# Antibody mutations against a Paraburkholderia STAS domain-containing protein

Target, a STAS domain-containing protein from Paraburkholderia: MAHRDVLSTTLEHRGDALVVTLAGRLDSSVAEKFHQMLRDAIVPTVRRLVIDFNGLDYINSAGLRIVLMVGKQIHGAEGRVIFVGLHGIVEEVFGTCGFLIIFDTAPSLEAALGAP

Starting antibody Fv, numbered sequentially along each chain: VH: DVQLQESGPSLVKPSQTLSLTCSVTGDSFTSKLWSWIRKFPGNRLEYMGYVLNSGFTNYNPSLKSRISITRDTSKNQYYLDLNSVTTEDTATYYCANENFDYWGQGTLVTVSA VL: DIVLTQSPATLSVTPGNSVSLSCRASQSDDGIFHWYQQKSHESPRLLIKAADMRTSGIPSRFSGSGSGTDFTLSINSVETEDFGMYFCQQVSSNPWTFGGGTKLEIK

Predicted structure:
């Protein structure tokens, strides 16, 4: 099995937003690489971090920690963090770990990019 | 801009079901988690549980046999049903959105014979 | 259940002075803590989320800190509108629980 099947991450800068599109599984085997990709992409002009979870079917504690750390970084720079496409077990985990209280959600990528 | 409003009876008899409605206006698209919280006499707060837009629920284990939280997306409302109430359930009941940025004003429900 | 113990139960302060409110958890839960303000006859208002993230619209004189079992809400230069009840909440473990509250009152 190719190692590329675990997590696919796509990064796109749109104005002052960074759009992160995830597919597959965000677990311990890919967490550090994912974190490094985000560190490199979050430049000072990023005011909005949008993470699209439509393709993500699994996340564990290591993945959750990365999302929390990066989300706090954006919030500390007075930016916004918005999640799109939460579903299935990932949505349930985000509920039970309190992430839905901490960070915003939107019904679509376009709504997330248009939110004030 | 977002408003939440609790409604329902202010007086319920022991052994009956307490049923409350939270009506939401002003932001029907962004919140995915809808909570009920209650405040007892003496300022003690208790988190009762939540429902996600998907229908998934998570309840305080102390209430799990008696509580039901449901949502009607067509009416922008969500509901609390608490079965078999006793005087210990007398409290002010609040609904709140997922970020807890917006709470209803609270409704006092008294359980008394 | 994670029990949250807030201290002191009542804190008297002269406006302009700074205060710190304590919340201690019975078990370590790695920092998913919220702080609320509730004034008489009002709904709770979220001040600080995730231990140290100030909610939009909350004045910069409010700040949160802490980790593990010990969490602190600081109010620099208390204003008259700050008097009321303050509650901490953990959201890391079901059931989510609140502390018993600290009443902040004028000295």
């Amino acid at each position: 099995m190719a190692h590329r099947d675990v997590l696919s991450t796509t990064l796109e800068h749109r104005g002052d937003a960074l759009v992160v599109t995830l597919a597959g599984r965000l677990d311990s085997s890919v967490a550090e690489k994912f974190h490094q990709m985000l560190r490199d992409a979050i430049v000072p002009t990023v005011r909005r971090l949008v993470i699209d979870f439509n393709g993500l079917d699994y996340i564990n504690s290591a993945g959750l920690r990365i999302v929390l750390m990066v989300g706090k970084q954006i919030h500390g720079a007075e930016g916004r963090v918005i999640f799109v496409g939460l579903h299935g077990i990932v949505e349930e985990v985000f509920g039970t770990c309190g992430f839905l209280i901490i960070f915003d959600t939107a019904p679509s990528l376009e709504a997330a990019l248009g939110a004030p | 801009d977002v408003q939440l409003q609790e409604s329902g009876p202010s007086l319920v008899k022991p052994s009956q079901t307490l049923s409350l409605t939270c009506s939401v206006t002003g932001d029907s698209f962004t919140s995915k988690l809808w909570s009920w919280i209650r405040k007892f006499p003496g300022n003690r707060l208790e988190y009762m549980g939540y429902v996600l837009n998907s229908g998934f629920t998570n309840y305080n284990p102390s209430l799990k046999s008696r509580i039901s939280i449901t949502r009607d997306t067509s009416k922008n409302q969500y509901y609390l049903d608490l079965n078999s109430v006793t005087t210990e359930d007398t409290a002010t009941y609040y609904c709140a959105n997922e970020n807890f940025d917006y709470w209803g004003q609270g409704t006092l429900v008294t359980v008394s014979a | 259940d994670i029990v949250l113990t807030q201290s002191p139960a009542t804190l008297s302060v002269t406006p302009g002075n700074s205060v710190s409110l304590s919340c201690r958890a019975s078990q370590s839960d790695d920092g998913i803590f919220h702080w609320y303000q509730q004034k008489s006859h009002e709904s709770p208002r979220l001040l600080i989320k995730a231990a140290d993230m100030r909610t939009s619209g909350i004045p910069s004189r409010f700040s949160g800190s802490g980790s593990g079992t010990d969490f602190t809400l600081s109010i620099n230069s208390v204003e008259t509108e700050d008097f009321g009840m303050y509650f901490c909440q953990q959201v890391s473990s079901n059931p989510w629980t609140f502390g018993g509250g600290t009443k902040l009152e004028i000295k």

Nothing was measured in a lab, and every structure and outcome here is a computed prediction.

Step 1. With heavy Y50D and L52A in CDR-H2, predicted affinity fell sharply, and the starting design remained the incumbent. Heavy Tyr50 had rested against target Gly95 and hydrogen-bonded to the Thr96 backbone, while heavy Leu52 lay against target Glu91. The mutant could not be placed reliably, so its contacts are unknown. Lost bulk or a new negative charge near target Glu91 and Glu92 may have been responsible.

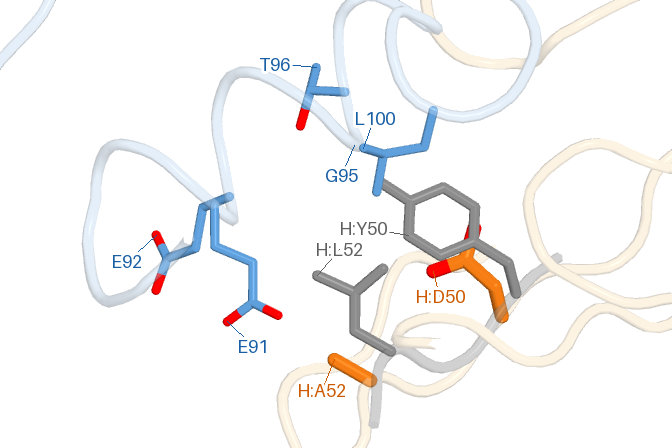
Heavy Y50D and L52A near target Glu91, Glu92, Gly95 and Thr96, with old side chains gray, new ones orange and target residues blue. Each close-up shows one of several predicted models, with close polar atoms joined by dashes; only those that persist from model to model count as bonds in the text.

Step 2. Heavy E98Q, in CDR-H3, came out ahead in the prediction and became the incumbent. Glutamine preserved the glutamate's hydrogen bond to target Thr105, and also leaned on target Leu100 and bonded to its backbone. An amide can donate hydrogen bonds where a carboxylate only accepts them, which probably suited this stretch of backbone.

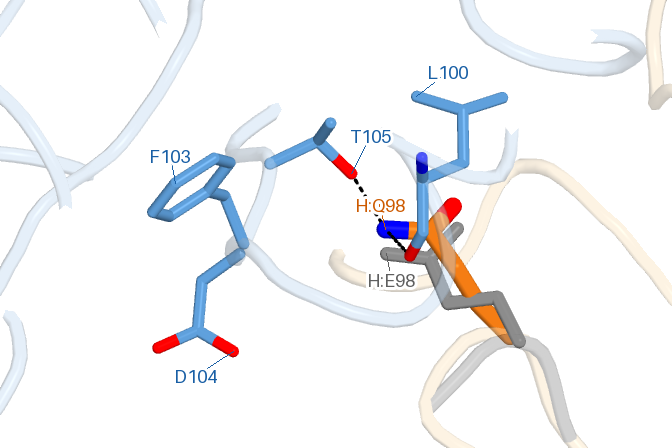
Heavy E98Q beside target Leu100, Phe103, Asp104 and Thr105.

Step 3. Heavy F29V and K32R, in CDR-H1, improved the modelled interface and were carried forward. Heavy residue 29 only grazed target Pro107 in either form. Arg32 retained the lysine's salt bridge to target Glu91 and contact with Thr105, and added a hydrogen bond to the Leu86 backbone, although light Val91 eased away from target Ile101. Arginine's broad guanidinium group can serve several partners, a plausible explanation that this paired change could not isolate.

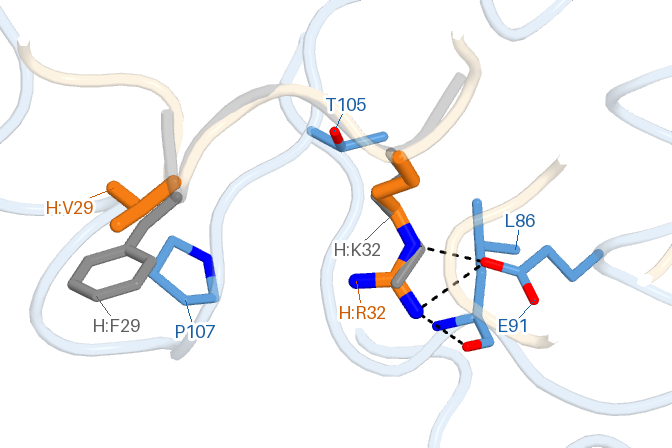
Heavy K32R and F29V with target Leu86, Glu91, Thr105 and Pro107.

Step 4. Heavy S54T with light A50M came out far behind in the prediction and was dropped. Heavy residue 54 still only brushed target Glu91. Light Met50, in CDR-L2, kept the alanine's contacts with target Lys72 and Ile102 and pressed further against Lys72. Some contacts formed elsewhere, but heavy Arg32 and light Lys49 lost their bonds to target backbone, and light His34 left target Ile101. The added bulk may have shifted the fit.

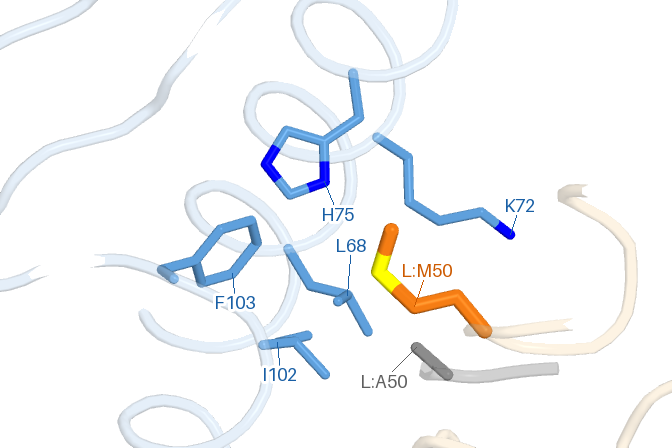
Light A50M among target Leu68, Lys72, His75 and Ile102.

Step 5. Predicted affinity rose with light V91T, in CDR-L3, giving a new incumbent. Valine had only skimmed target Thr96 through Gly98 and Ile101, whereas threonine settled against Ile101. Light Ile32 meanwhile lost contact with target Phe99. The two side chains are similar in shape, so threonine's hydroxyl may have been more comfortable beside the polar backbone there.

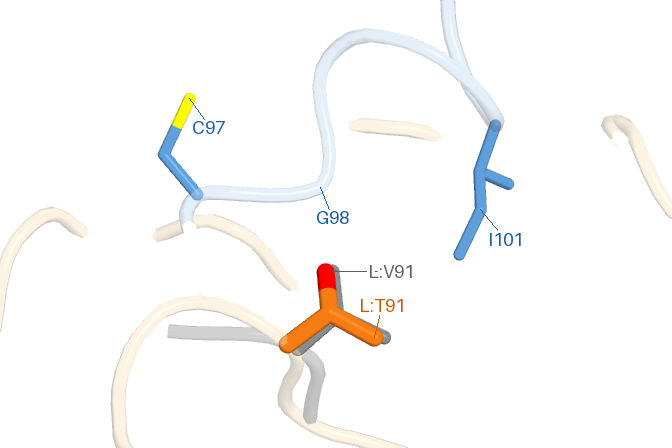
Light V91T next to target Cys97, Gly98 and Ile101.

Step 6. Heavy Y50N and N58Y, in CDR-H2, left the prediction about level, and neither was kept. Asn50 gave up the tyrosine's hold on target Gly95 and Thr96, while heavy residue 58 stayed at the fringe of Thr96. Heavy Leu33 reached target Gly95 and light Trp96 reached Gly98, perhaps compensating. Tyr50 therefore looked replaceable.

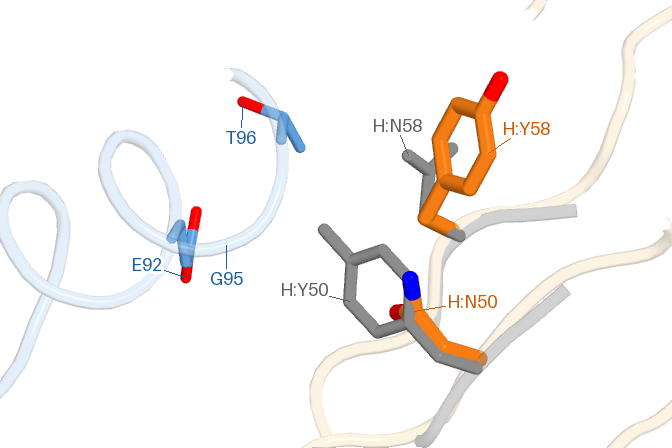
Heavy Y50N and N58Y near target Glu92, Gly95 and Thr96.

Step 7. The modelled interface improved with heavy F100M, light F33L and light N94L, and all three joined the incumbent. Heavy Met100, in CDR-H3, lay against target Ile101 as phenylalanine had, and neighboring heavy Asn99 gained a bond to the target Phe103 backbone. Light residue 33 made no lasting contact either way, but light Leu94, in CDR-L3, met target Thr96, which asparagine had not. Methionine's flexibility or leucine's nonpolar surface could each have helped.

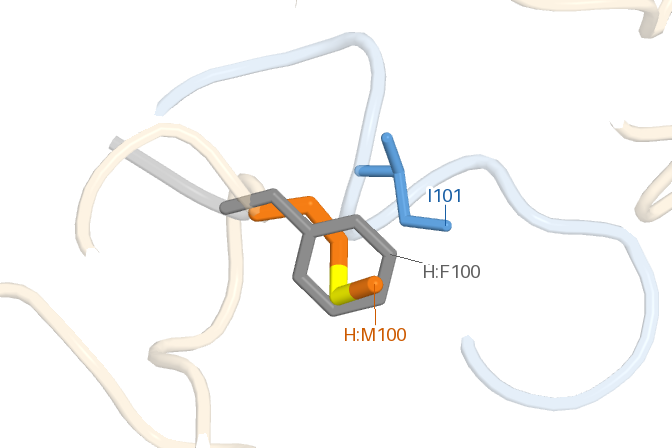
Heavy F100M against target Ile101.

Step 8. Heavy S54N, heavy M100F and light M53H sent predicted affinity steeply down and were discarded. Heavy Asn54 gained a hydrogen bond to target Glu91, and heavy Phe100 still met Ile101. However, heavy Asn99 lost its bonds to the backbone of target Leu100, Ile101 and Phe103. In CDR-L2, light His53 touched only target His75, where methionine had also spanned Lys72 and Ile102. These losses suggested that rigid rings fitted less well than methionines, though no mutation was isolated.

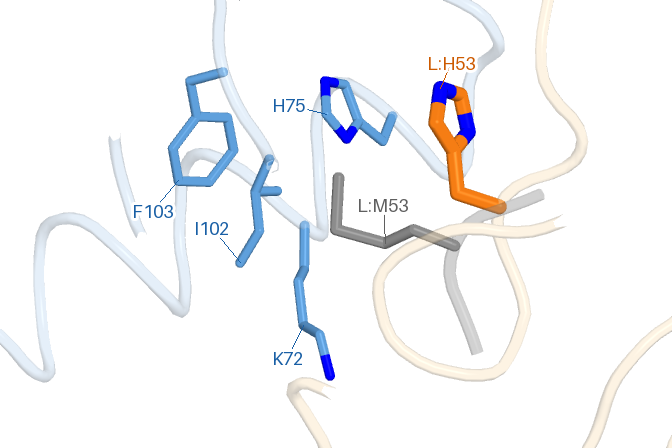
Light M53H with target Lys72, His75 and Ile102.

Step 9. Under heavy Y50R and light T91I, the modelled interface deteriorated badly, so the incumbent stood. Heavy Arg50 still engaged target Gly95 and Thr96, hydrogen-bonding to both. Light Ile91 lay against target Gly98 and Ile101 but lacked the backbone-to-backbone bond with Gly98 that Thr91 made in the incumbent, and light His34 lost target Ile102. Crowding by isoleucine or a partly buried arginine charge might have been the cost.

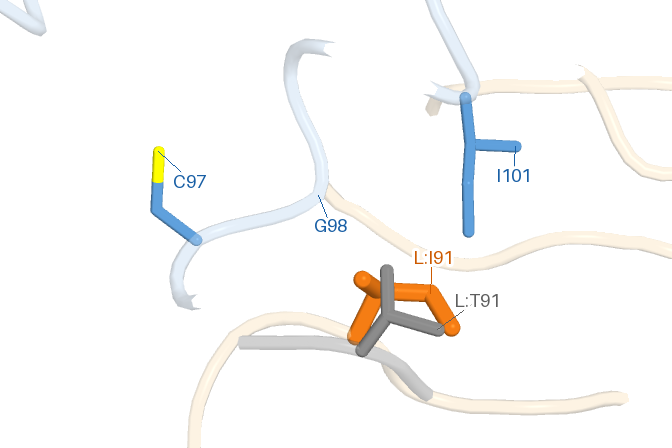
Light T91I beside target Cys97, Gly98 and Ile101.

Step 10. Heavy V29L made little difference to the prediction and was not adopted. Leucine, like valine, scarcely reached target Pro107, and light His34 slipped off target Ile102. This peripheral position seemed indifferent to size, hinting that K32R had mattered more in step 3.

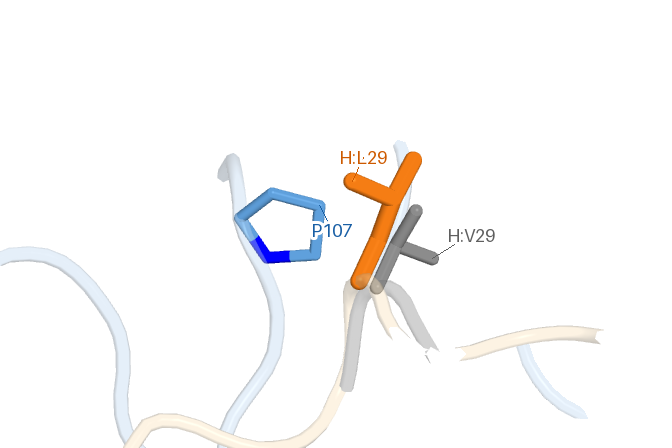
Heavy V29L near target Pro107.

Step 11. Heavy N58Y, this time alone, left predicted affinity essentially unchanged and was set aside. The asparagine's faint touch on target Thr96 disappeared, as did heavy Arg32's contact with target Thr105 and heavy Gln98's bond to target Leu100. The larger ring found no steady partner.

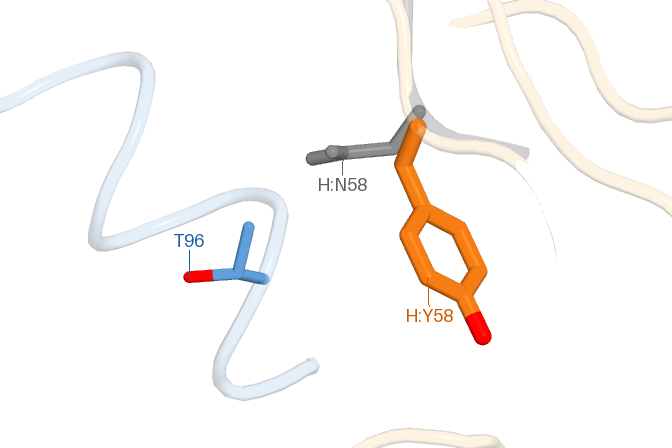
Heavy N58Y near target Thr96.

Step 12. With heavy F56S, in CDR-H2, the prediction was a draw and the incumbent stayed. Phenylalanine had leaned on target Glu92, and serine hydrogen-bonded to it instead, apparently an even trade.

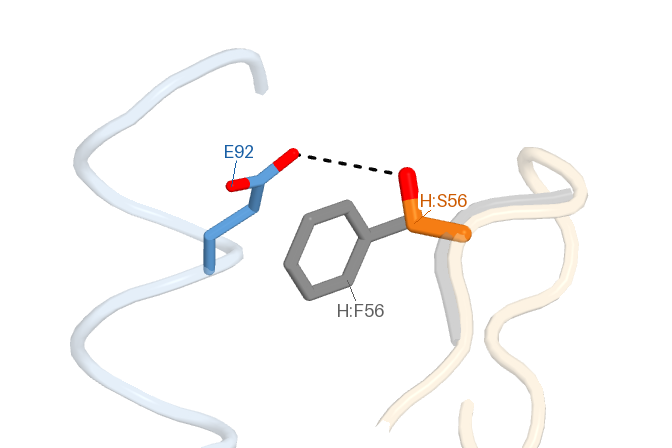
Heavy F56S beside target Glu92.

Step 13. Heavy T30S and S54A neither raised nor lowered predicted affinity appreciably, and were not retained. Heavy residue 30 lost its backbone bond to target Thr105, and residue 54 its slight touch on Glu91. Heavy Arg32 abandoned target Leu86 and Glu91 to hydrogen-bond with Thr105, while heavy Asn53 picked up Glu91. These polar partners seemed able to swap at little cost.

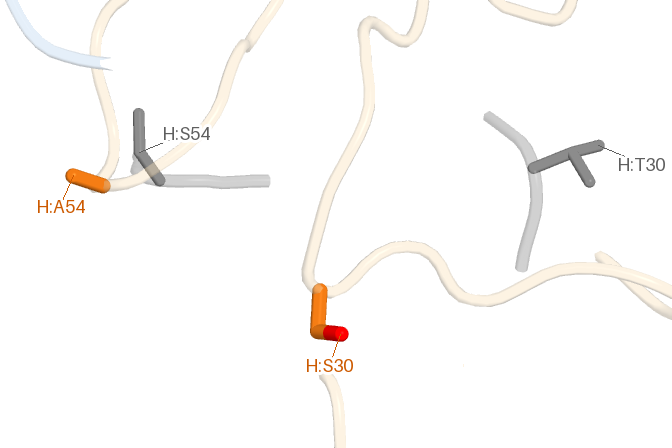
Heavy T30S and S54A, with the old binder laid onto the new pose and no target residue close enough to draw.

Step 14. The modelled interface held steady with heavy F56T, which was not taken forward. Threonine rested against target Glu92 as phenylalanine had. Together with step 12, this suggested that the position needed no aromatic ring.

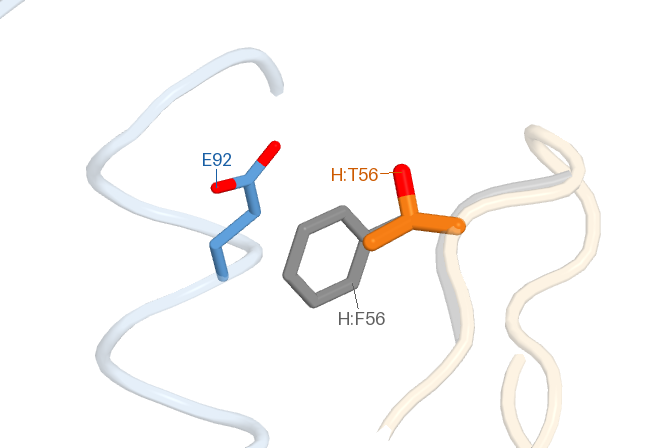
Heavy F56T against target Glu92.

Step 15. Heavy L33Q and Y50I finished roughly even with the incumbent in the prediction and did not replace it. Gln33, in CDR-H1, maintained the leucine's contact with target Leu100. Ile50 lost the tyrosine's bond to target Thr96 and hardly met Gly95. Heavy Arg32 and Asn53 changed partners much as in step 13. Again, an uncharged replacement for Tyr50 was tolerated.

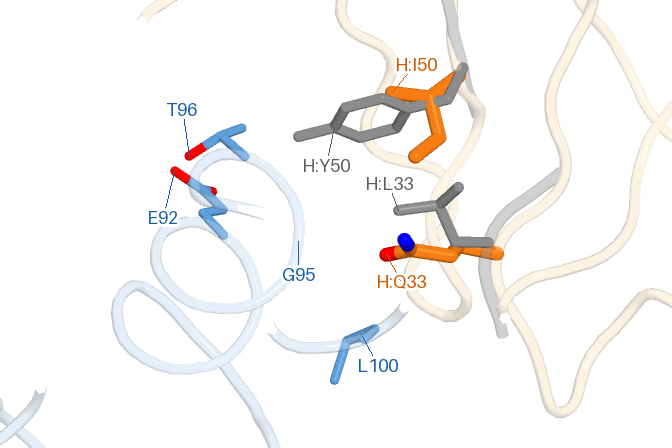
Heavy L33Q and Y50I with target Gly95, Thr96 and Leu100.

Step 16. Heavy L33T, heavy S54T and light T91P fell far behind in the prediction and were rejected. Heavy Thr33 nearly lost target Leu100, while heavy Thr54 gained a hydrogen bond to Glu91. Light Pro91 kept the backbone bond to target Gly98 but let go of Ile101. Heavy Arg32 also left Glu91, though that had been tolerated before. Weaker cover of target Leu100 and Ile101 was one likely cause, and extra bulk at heavy 54 another.

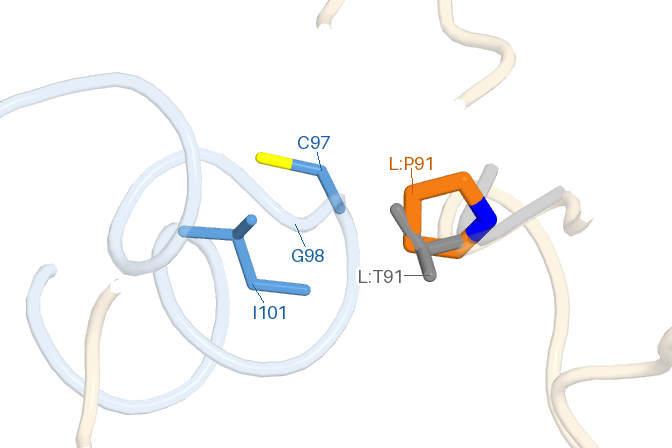
Light T91P next to target Cys97, Gly98 and Ile101.

Step 17. Light S92G, in CDR-L3, had no clear effect on predicted affinity and was left out. Serine had been in marginal contact with target Thr96 and Cys97, and glycine only with Cys97, while light Ile32 reached target Leu68. The serine side chain seemed to contribute little.

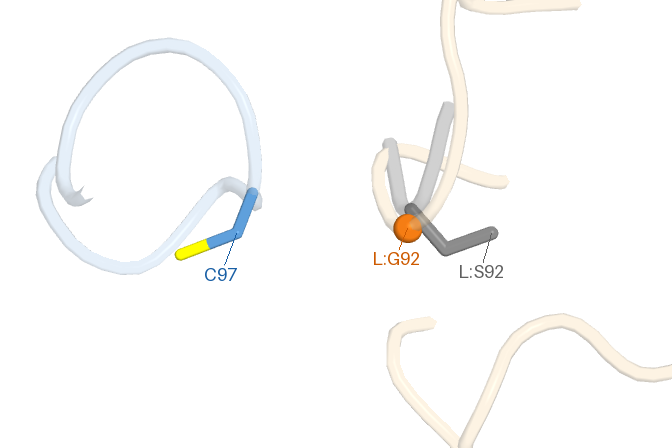
Light S92G near target Cys97.

The best design was the incumbent from step 7, carrying heavy F29V, K32R, E98Q and F100M with light F33L, V91T and N94L. It came out far ahead of the start in the prediction, with a confidently modelled interface.

Final sequence: VH: DVQLQESGPSLVKPSQTLSLTCSVTGDSVTSRLWSWIRKFPGNRLEYMGYVLNSGFTNYNPSLKSRISITRDTSKNQYYLDLNSVTTEDTATYYCANQNMDYWGQGTLVTVSA VL: DIVLTQSPATLSVTPGNSVSLSCRASQSDDGILHWYQQKSHESPRLLIKAADMRTSGIPSRFSGSGSGTDFTLSINSVETEDFGMYFCQQTSSLPWTFGGGTKLEIK

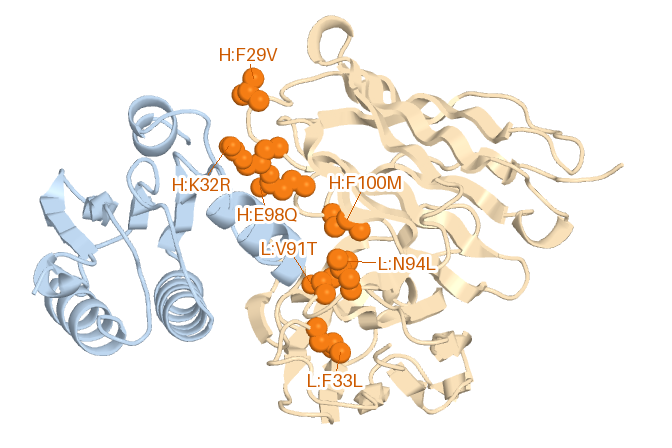
The final complex, with the target pale blue, the binder pale orange and side chains that differ from the start as orange spheres.

The predictions favored close nonpolar cover of target Leu100, Ile101 and Ile102, combined with hydrogen bonds to the nearby backbone. The clearest preferences were a neutral amide at heavy 98 and a small threonine at light 91, each tested alone. Heavy Asn99 supplied further backbone bonds. Arginine at heavy 32, facing target Glu91 and Thr105, methionine at heavy 100 and leucine at light 94 were favored as parts of combinations. Light Ala50 and Met53 covered target Ile102 and Lys72, and the untested light Asp52 paired with Lys72's charge. Heavy 29, 56 and 58 and light 92 tolerated the substitutions tried.

The predictions disfavored designs with a charge at heavy 50, anything larger than serine at heavy 54, methionine at light 50, histidine at light 53, or isoleucine or proline at light 91. Each of these appeared only alongside other mutations, so they remain tentative warnings. New hydrogen bonds to target Glu91 did not rescue designs that had loosened their hold around Leu100 and Ile101.